# Redesigning a Minibinder Against a GIY-YIG Family Protein

Our target was a GIY-YIG nuclease family protein from Aquificota, shown here as a stretch that may be one domain of it. GIY-YIG domains are best known as small folds that cut DNA.

Target sequence: MPWVENKGLYILVLKLAKETTITIGKLGTFTFPPGTYCYVGQARAHLRQRLARHCRKNKPLRWHIDYLLPHVEMQAILLFPPNDTAECALAQQVAKKGGIPFPPRFGASDCRCPGHLIHFPAHHTHRILPTPTKSRNPLQVDSSIPKM

The site combined a β-sheet edge with neighbouring helices. Its strands offered Val13, Ala76, Ile77, Leu78, Leu79 and Phe80, nearly all greasy. The helices added Trp3, Val4, Ala52, Cys55 and Leu90, with Arg48 and Lys97 bringing positive charge. Met1 sat at one end.

The binder was a 63-residue minibinder: three helices and a short strand, which paired with the target's sheet.

Starting binder sequence: MEIAALYKFLKTLRKLIFFIYKGFDNVEIVSPRFVKFFFRATDEERREIEKFIREFYEESKKQ

This is the structural model for those sequences.
Amino acid sequence: MPWVENKGLYILVLKLAKETTITIGKLGTFTFPPGTYCYVGQARAHLRQRLARHCRKNKPLRWHIDYLLPHVEMQAILLFPPNDTAECALAQQVAKKGGIPFPPRFGASDCRCPGHLIHFPAHHTHRILPTPTKSRNPLQVDSSIPKM
Amino acid sequence: MEIAALYKFLKTLRKLIFFIYKGFDNVEIVSPRFVKFFFRATDEERREIEKFIREFYEESKKQ
């Protein structure tokens, strides 16, 4: 229960409506194609406060993600139990769903993986968010979820 | 908290947080709106949020 325990792995599900050129701190300047971006992070403590900071508009630019967030719409936040070695593994699992790490080494200053930001072209959006089955009995919580 | 206010709160809460078991076992999914709602909530409302999340995990064990 990551939210209750205030620690865990997370994925920010972000939408970029139009191609946008952004300078990402010292990482470089990149032209971001439109589509969905999944940012993989982990908070070993203070997860709720970390997520609130990601949602805040007025803040110092400290992390690579801080330079991207003003240009995107945050659609959802997926939460997973904490795991000291799983951040890179989770980013790799997200990429295996048809996404590409982009730009290289985004959010990866403390690891050796290709990056923690995964891009999905617009036609692949359904592979990222868990979709309620179109069955007659969707997940009970899904019936109470507003379309965001 | 009054019974009517609690009922309205629980209806609102069901719109802001959901759980999905497809592709990622025991995935909690929250929205930016839920994050903001939580940080504006009273201590009583935060306890009801925790209770709601715990009850969902208990229900999920019946699958």

At the start, Phe24 and Val27 of the binder lay against target Phe80, while binder Val35 and Phe38 rested on target Trp3. Binding was predicted here by computer, as were all the structures; nothing was measured, so whether any of these designs binds is unknown.

## L16K

The first change was on helix 1 of the binder, where Leu16 had no steady contact with the target. Applied to this binder, L16K was predicted to be strongly detrimental to binding the target, so the starting design remained the current lead. Lys16 found no steady partner either, and the binder settled into a different pose. A likely reason is that a charged side chain suited this largely greasy neighbourhood poorly.

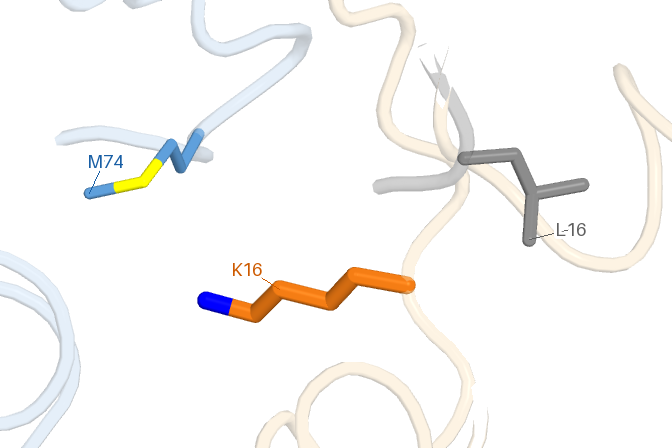
Close-up of L16K, with the old binder laid onto the new pose; the old side chain is gray, the new one orange and target Met74 blue. In every panel, a dashed line is a polar contact in that particular model; the description keeps to bonds found in a majority of the models.

## E28S/E50Q

Two changes came together here. Glu28, on the binder's strand, used its side chain to hydrogen-bond the backbone of target Trp3, and also lay on target Leu79. Glu50, on helix 3, touched target Val4. The affinity annotation for E28S/E50Q was a predicted steep decline from the current lead, which stayed in place. Ser28 kept the backbone pairing with Leu79 and met Met1, but lost the link to Trp3. Gln50 gained a hydrogen bond to target Arg48. Serine's short side chain probably filled the strand position poorly, though the pair can't be separated.

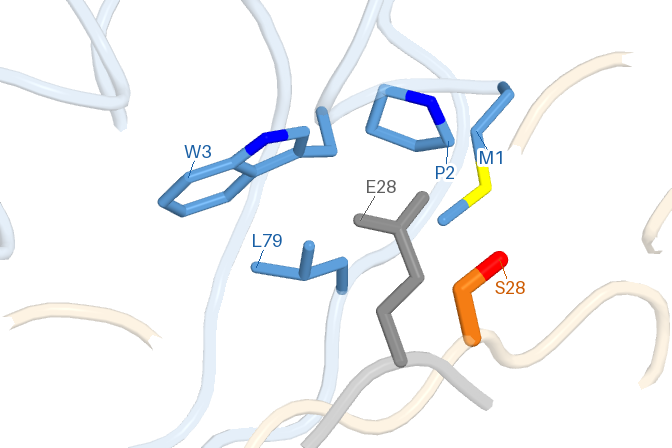
Close-up of E28S, with target Met1, Pro2, Trp3 and Leu79.

## I17L/R54I

Ile17, on helix 1, had no steady target contact in the current lead, while Arg54, on helix 3, lay against target Met1. We assessed I17L/R54I, and the mutant was predicted to underperform the current lead, which was kept. Leu17 only grazed Val13, Ala76 and Leu78, and Ile54 still met Met1. The pose shifted, and two other contacts went: binder Val27 with Leu78, and Ile53 with Val4. Those losses may explain the drop, but not which change caused it.

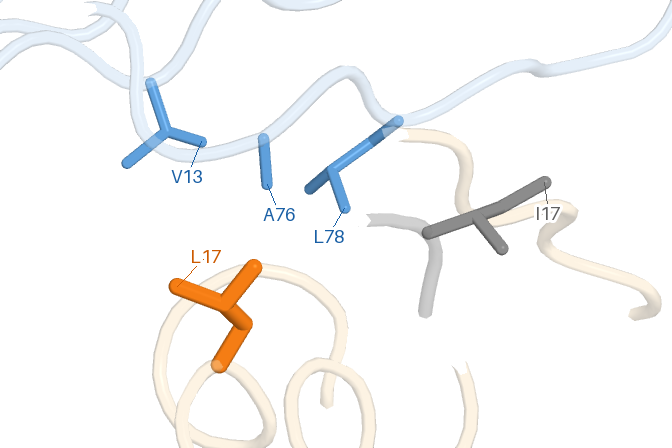
Close-up of I17L, with the old binder laid onto the new pose and target Val13, Ala76 and Leu78.

## E28Y/S31A

This mutant put a large aromatic ring in place of Glu28, which held the Trp3 backbone and Leu79. It also trimmed Ser31, a loop residue with no steady contact. My guess, from the predictions, is that E28Y/S31A weakens binding severely; the current lead was unchanged. No reliable placement emerged for the mutant, so its contacts can't be read. Tyrosine's bulk may have been too much for the strand position, but that is only an inference.

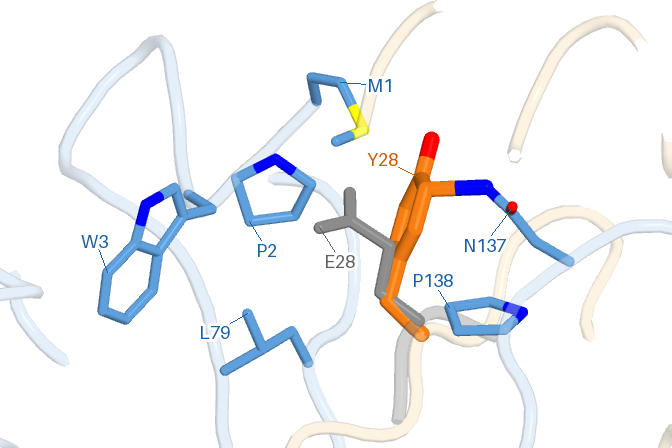
Close-up of E28Y, with target Met1, Pro2, Trp3, Leu79, Asn137 and Pro138.

## F19P

Phe19 sat on helix 1, near the loop leading to the strand, with no steady hold on the target. Given F19P, the mutant was expected to surpass the current lead in binding the target, so it became the new lead. Pro19 itself only grazed Lys97 and Arg127. The pose shifted, however, and its helix neighbours gained contacts: Leu13 with Ala76, Leu16 with Pro130, and Ile20 with Val13. Ile53 let go of Val4. Proline stiffens a backbone, which may have helped to present that helix, since its own contacts explain little.

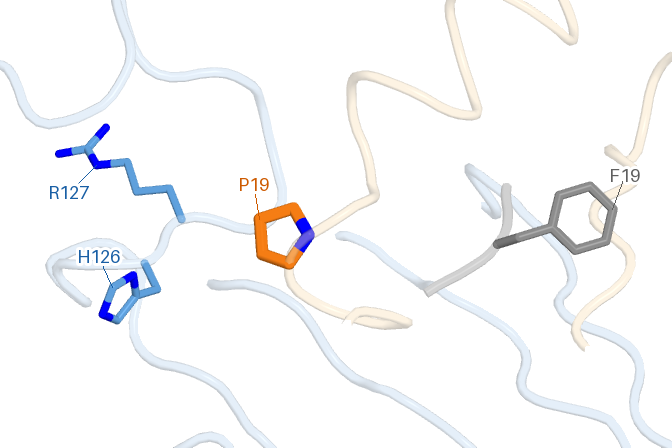
Close-up of F19P, with the old binder laid onto the new pose and target His126 and Arg127.

## K22M/E28K

In the F19P lead, Lys22 made a hydrogen bond to target Lys97 through its backbone. Glu28 touched Pro2, Trp3 and Leu79, and its side chain bonded the Trp3 backbone. Applied to this binder, K22M/E28K was predicted to be strongly detrimental to binding the target, and the lead carried on without it. The model gave no dependable pose, so the new contacts are unknown. Swapping a negative side chain for a positive one at position 28 is a plausible culprit, but K22M was there too.

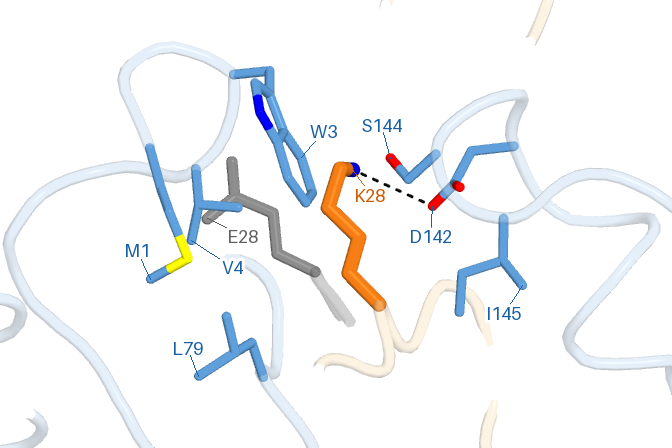
Close-up of E28K, with target Met1, Trp3, Val4, Leu79, Asp142, Ser144 and Ile145.

## I17L

This change was made by itself in the F19P lead, where Ile17 now lay on target Ala76. The affinity annotation for I17L was a large predicted decline from the current lead, which was retained. Leu17 reached Phe80 and Leu90 instead. The pose shifted, Phe24 lost Lys97, and Pro32 lost Cys55. Isoleucine and leucine are equally greasy and equal in size, so the difference probably lay in shape: the branch sits at a different point along the chain.

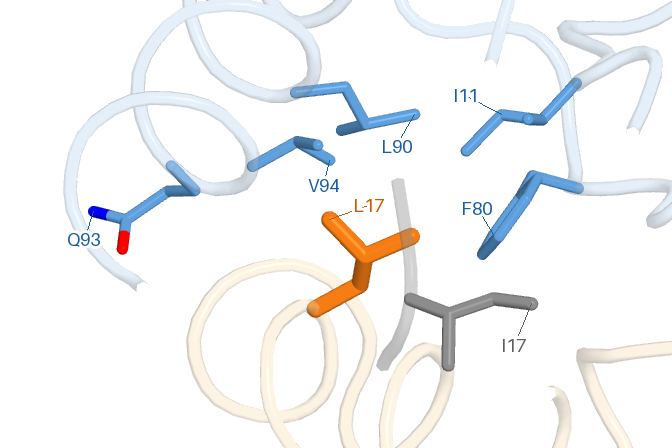
Close-up of I17L, with the old binder laid onto the new pose and target Ile11, Phe80, Leu90, Gln93 and Val94.

## F38M/R54Q

Phe38, on helix 2, lay across target Trp3 and Arg48, and Arg54 touched Met1. We assessed F38M/R54Q, and the mutant was predicted to underperform the current lead by a wide margin. The lead did not change. The binder took up a different pose, in which Met38 merely brushed Gln75 and Ala76 and Gln54 touched nothing steadily. Losing the flat aromatic ring beside Trp3 is the likelier cause, although the two changes weren't tested apart.

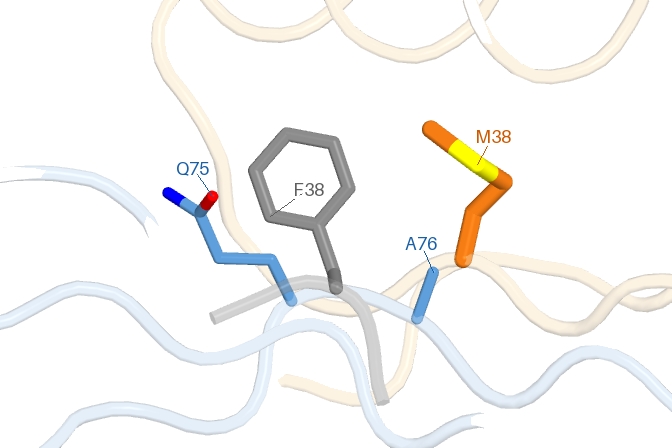
Close-up of F38M, with the old binder laid onto the new pose and target Gln75 and Ala76.

## E28L/I29L

Two strand neighbours changed together. Glu28 held the Trp3 backbone and touched Pro2, Trp3 and Leu79; Ile29 lay on Leu78. My guess, from the predictions, is that E28L/I29L strengthens binding, and both changes were carried into the new lead. Leu28 gave up the bond to Trp3 but met Met1 and Leu79, and kept its backbone pairing with Leu79. Leu29 stayed on Leu78, where Tyr21 joined it. Leu16, Pro32 and Glu50 each lost a contact. A greasy side chain at position 28 probably suited Met1 and Leu79 better than a charged one, though the pair shares the credit.

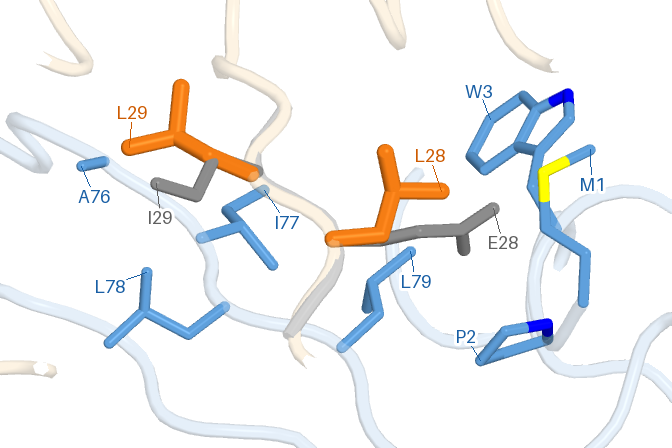
Close-up of E28L/I29L, with target Met1, Pro2, Trp3, Ala76, Ile77, Leu78 and Leu79.

## V35Y/Y57K

Val35, on helix 2, nestled among target Trp3, Leu51, Ala52 and Cys55. Tyr57, near the end of helix 3, covered Met1. Given V35Y/Y57K, the mutant was expected to fall far short of the current lead in binding the target, and neither change was kept. Its pose was too uncertain to interpret. Tyrosine is much larger than valine and may not have fitted among those four residues, but the loss of Tyr57 could have contributed.

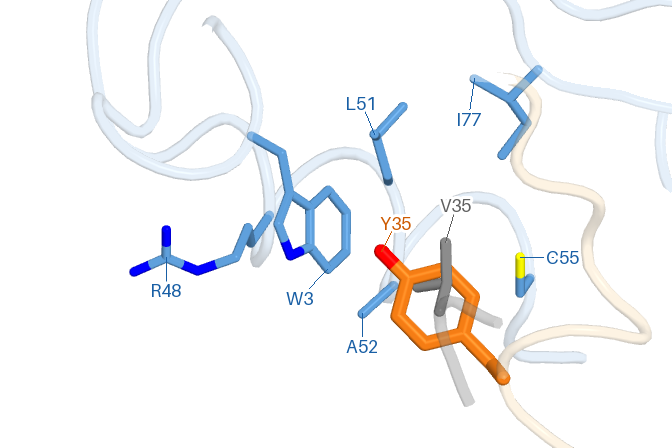
Close-up of V35Y, with target Trp3, Arg48, Leu51, Ala52, Cys55 and Ile77.

## F38D/Y57W

Here Phe38, resting on Trp3 and Arg48, became a short acidic residue, and Tyr57, on Met1, became tryptophan. Applied to this binder, F38D/Y57W was predicted to be strongly detrimental to binding the target, leaving the lead as it was. The pose was a different one, with neither Asp38 nor Trp57 in steady contact with the target. Aspartate could in principle have attracted Arg48, but it brings none of phenylalanine's greasy surface for Trp3, which may be why it failed.

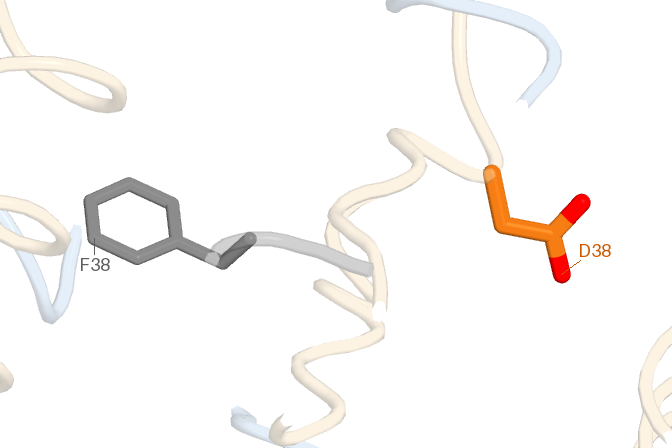
Close-up of F38D, with the old binder laid onto the new pose and no target residue close enough to be drawn.

## I17V/F38D

The same aspartate appeared with a different partner: Ile17, on Ala76, was shortened to valine. The affinity annotation for I17V/F38D was a steep predicted decline from the current lead, which held its place. The pose differed from the lead's once more. Val17 met Phe80 and Leu90, while Asp38 had no steady contact. The lost aromatic surface at position 38 again offers a reasonable explanation, with I17V a possible contributor.

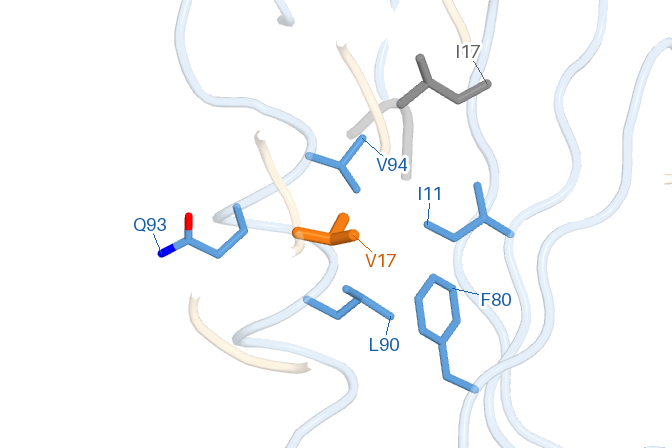
Close-up of I17V, with the old binder laid onto the new pose and target Ile11, Phe80, Leu90, Gln93 and Val94.

## V30I/I53L

Val30, on the strand, paired with Ile77 through the backbone and touched Ile77 and Leu79. Ile53, on helix 3, lay on Met1. We assessed V30I/I53L, and the mutant was predicted to outperform the current lead, so both changes were carried forward. Ile30 kept its old contacts and added Trp3; Leu53 kept Met1 and also reached Trp3. Glu50 touched Val4 once more. The extra greasy contact with Trp3 probably helped, but the two contributions can't be divided.

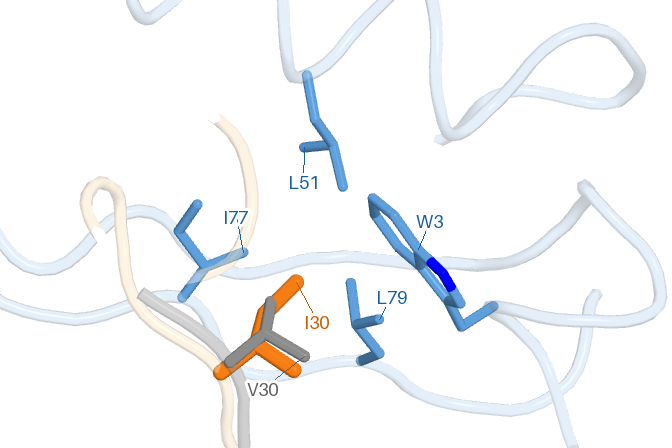
Close-up of V30I, with target Trp3, Leu51, Ile77 and Leu79.

## K36E/F38Y

Lys36, on helix 2, only skimmed Cys55, while Phe38 lay on Trp3 and Arg48. My guess, from the predictions, is that K36E/F38Y weakens binding greatly; the lead stood. Yet Tyr38 kept both of its partners, and Glu36 grazed Met148. Arg33 gained Val141, Arg40 gained Met148, and Phe24 lost Val94. These contacts don't explain so large a drop.

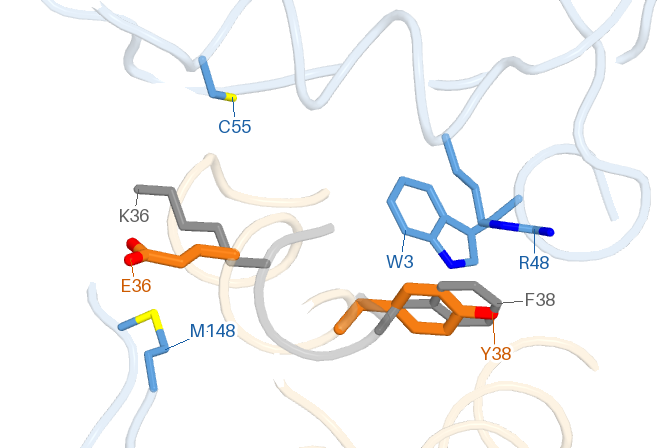
Close-up of F38Y/K36E, with target Trp3, Arg48, Cys55 and Met148.

## I17F/F39D

Ile17 touched Ala76, and Phe39, on helix 2, lay on Arg48 and Ala52. Given I17F/F39D, the mutant was expected to equal the current lead in binding the target, and it wasn't carried forward. Phe17 spread over Val13, Gln75, Ala76 and Leu129, while Asp39 barely met Ala52. Ile20 gained Leu129, and Leu13 lost Ala76. The larger greasy surface at 17 may have offset the loss at 39, but neither change was tested alone.

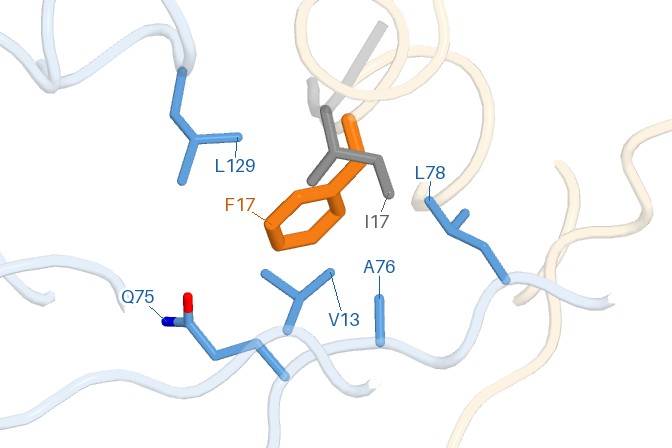
Close-up of I17F, with target Val13, Gln75, Ala76, Leu78 and Leu129.

## F9N/L28V

Phe9, on helix 1, had no steady target contact. Leu28 touched Met1 and Leu79 and paired with Leu79 through the backbone. Applied to this binder, F9N/L28V was predicted to be detrimental to binding the target, so the lead kept its leucine. Val28 held Met1 and the backbone pairing but lost its side-chain contact with Leu79. Phe24 also lost Val94, and Tyr57 lost Met1. Valine's shorter side chain is a likely reason, with F9N a possible accomplice.

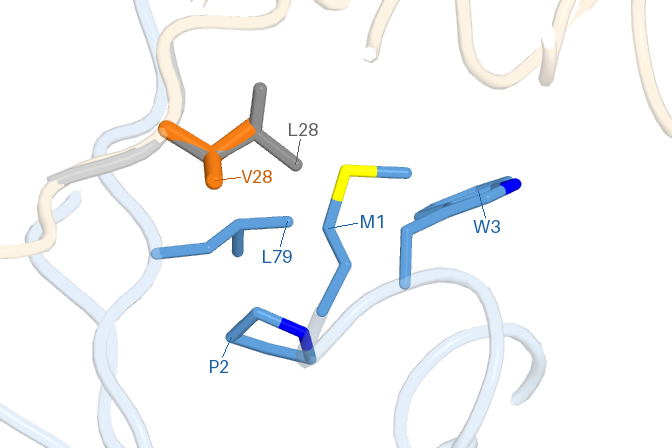
Close-up of L28V, with target Met1, Pro2, Trp3 and Leu79.

## F9L

Finally, Phe9 was changed alone, from a position with no steady target contact. The affinity annotation for F9L was no predicted departure from the current lead, and the change wasn't adopted. Leu9 made no steady contact either, though Ile20 gained Ile128. With position 9 away from the interface, exchanging one greasy residue for another probably mattered little.

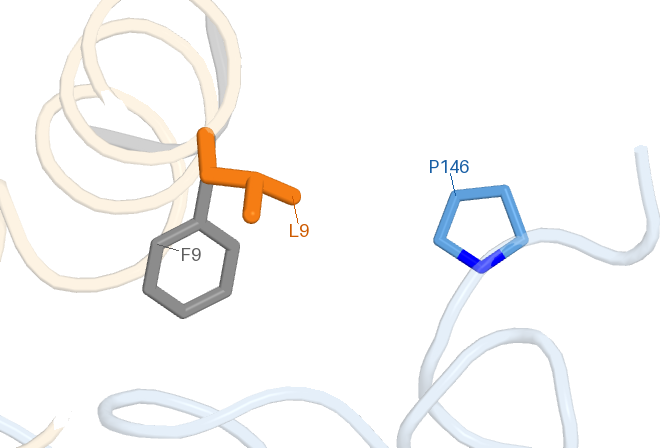
Close-up of F9L, with target Pro146.

## The Final Design

The best design overall was the V30I/I53L mutant, which also carried F19P and E28L/I29L. It was predicted to bind far better than the starting design, with a confidently modelled interface.

Final binder sequence: MEIAALYKFLKTLRKLIFPIYKGFDNVLLISPRFVKFFFRATDEERREIEKFLREFYEESKKQ

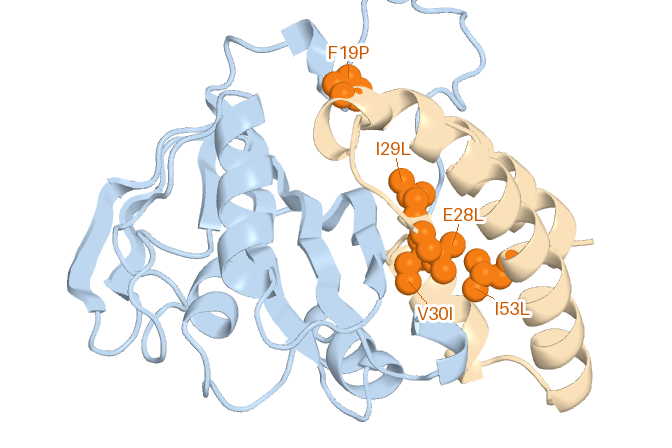
The whole final complex, with the target pale blue, the binder pale orange and the side chains that differ from the start shown as orange spheres.

## What This Target Wants From a Binder

The predictions favor a strand that pairs with the target's Ile77 and Leu79 and carries greasy side chains. Leucine at 28 did best in its pairing, while serine, tyrosine, lysine and valine all came with losses, each alongside another change. Leucine at 29 and isoleucine at 30 belonged to successful pairs.

Trp3 was the hub, met in the final model by Ile30, Phe34, Val35, Phe38 and Leu53. Phenylalanine is the safest choice at 38: methionine, aspartate and even tyrosine accompanied large losses, though never alone. Valine at 35 is worth keeping, since the only mutant to replace it did far worse, with Tyr57 changed too.

On helix 1, the predictions favor proline at 19 and advise against lysine at 16. Isoleucine at 17 should not become leucine, which was costly by itself; phenylalanine there was tolerated alongside F39D. Phe24 deserves care as well, as it spans Phe80, Leu90 and Lys97. Position 9 accepted leucine and looks like a freer place to vary.

In short, the predictions favor well-fitted greasy side chains against the sheet and Trp3, and warn against putting charge there or assuming that similar residues are interchangeable.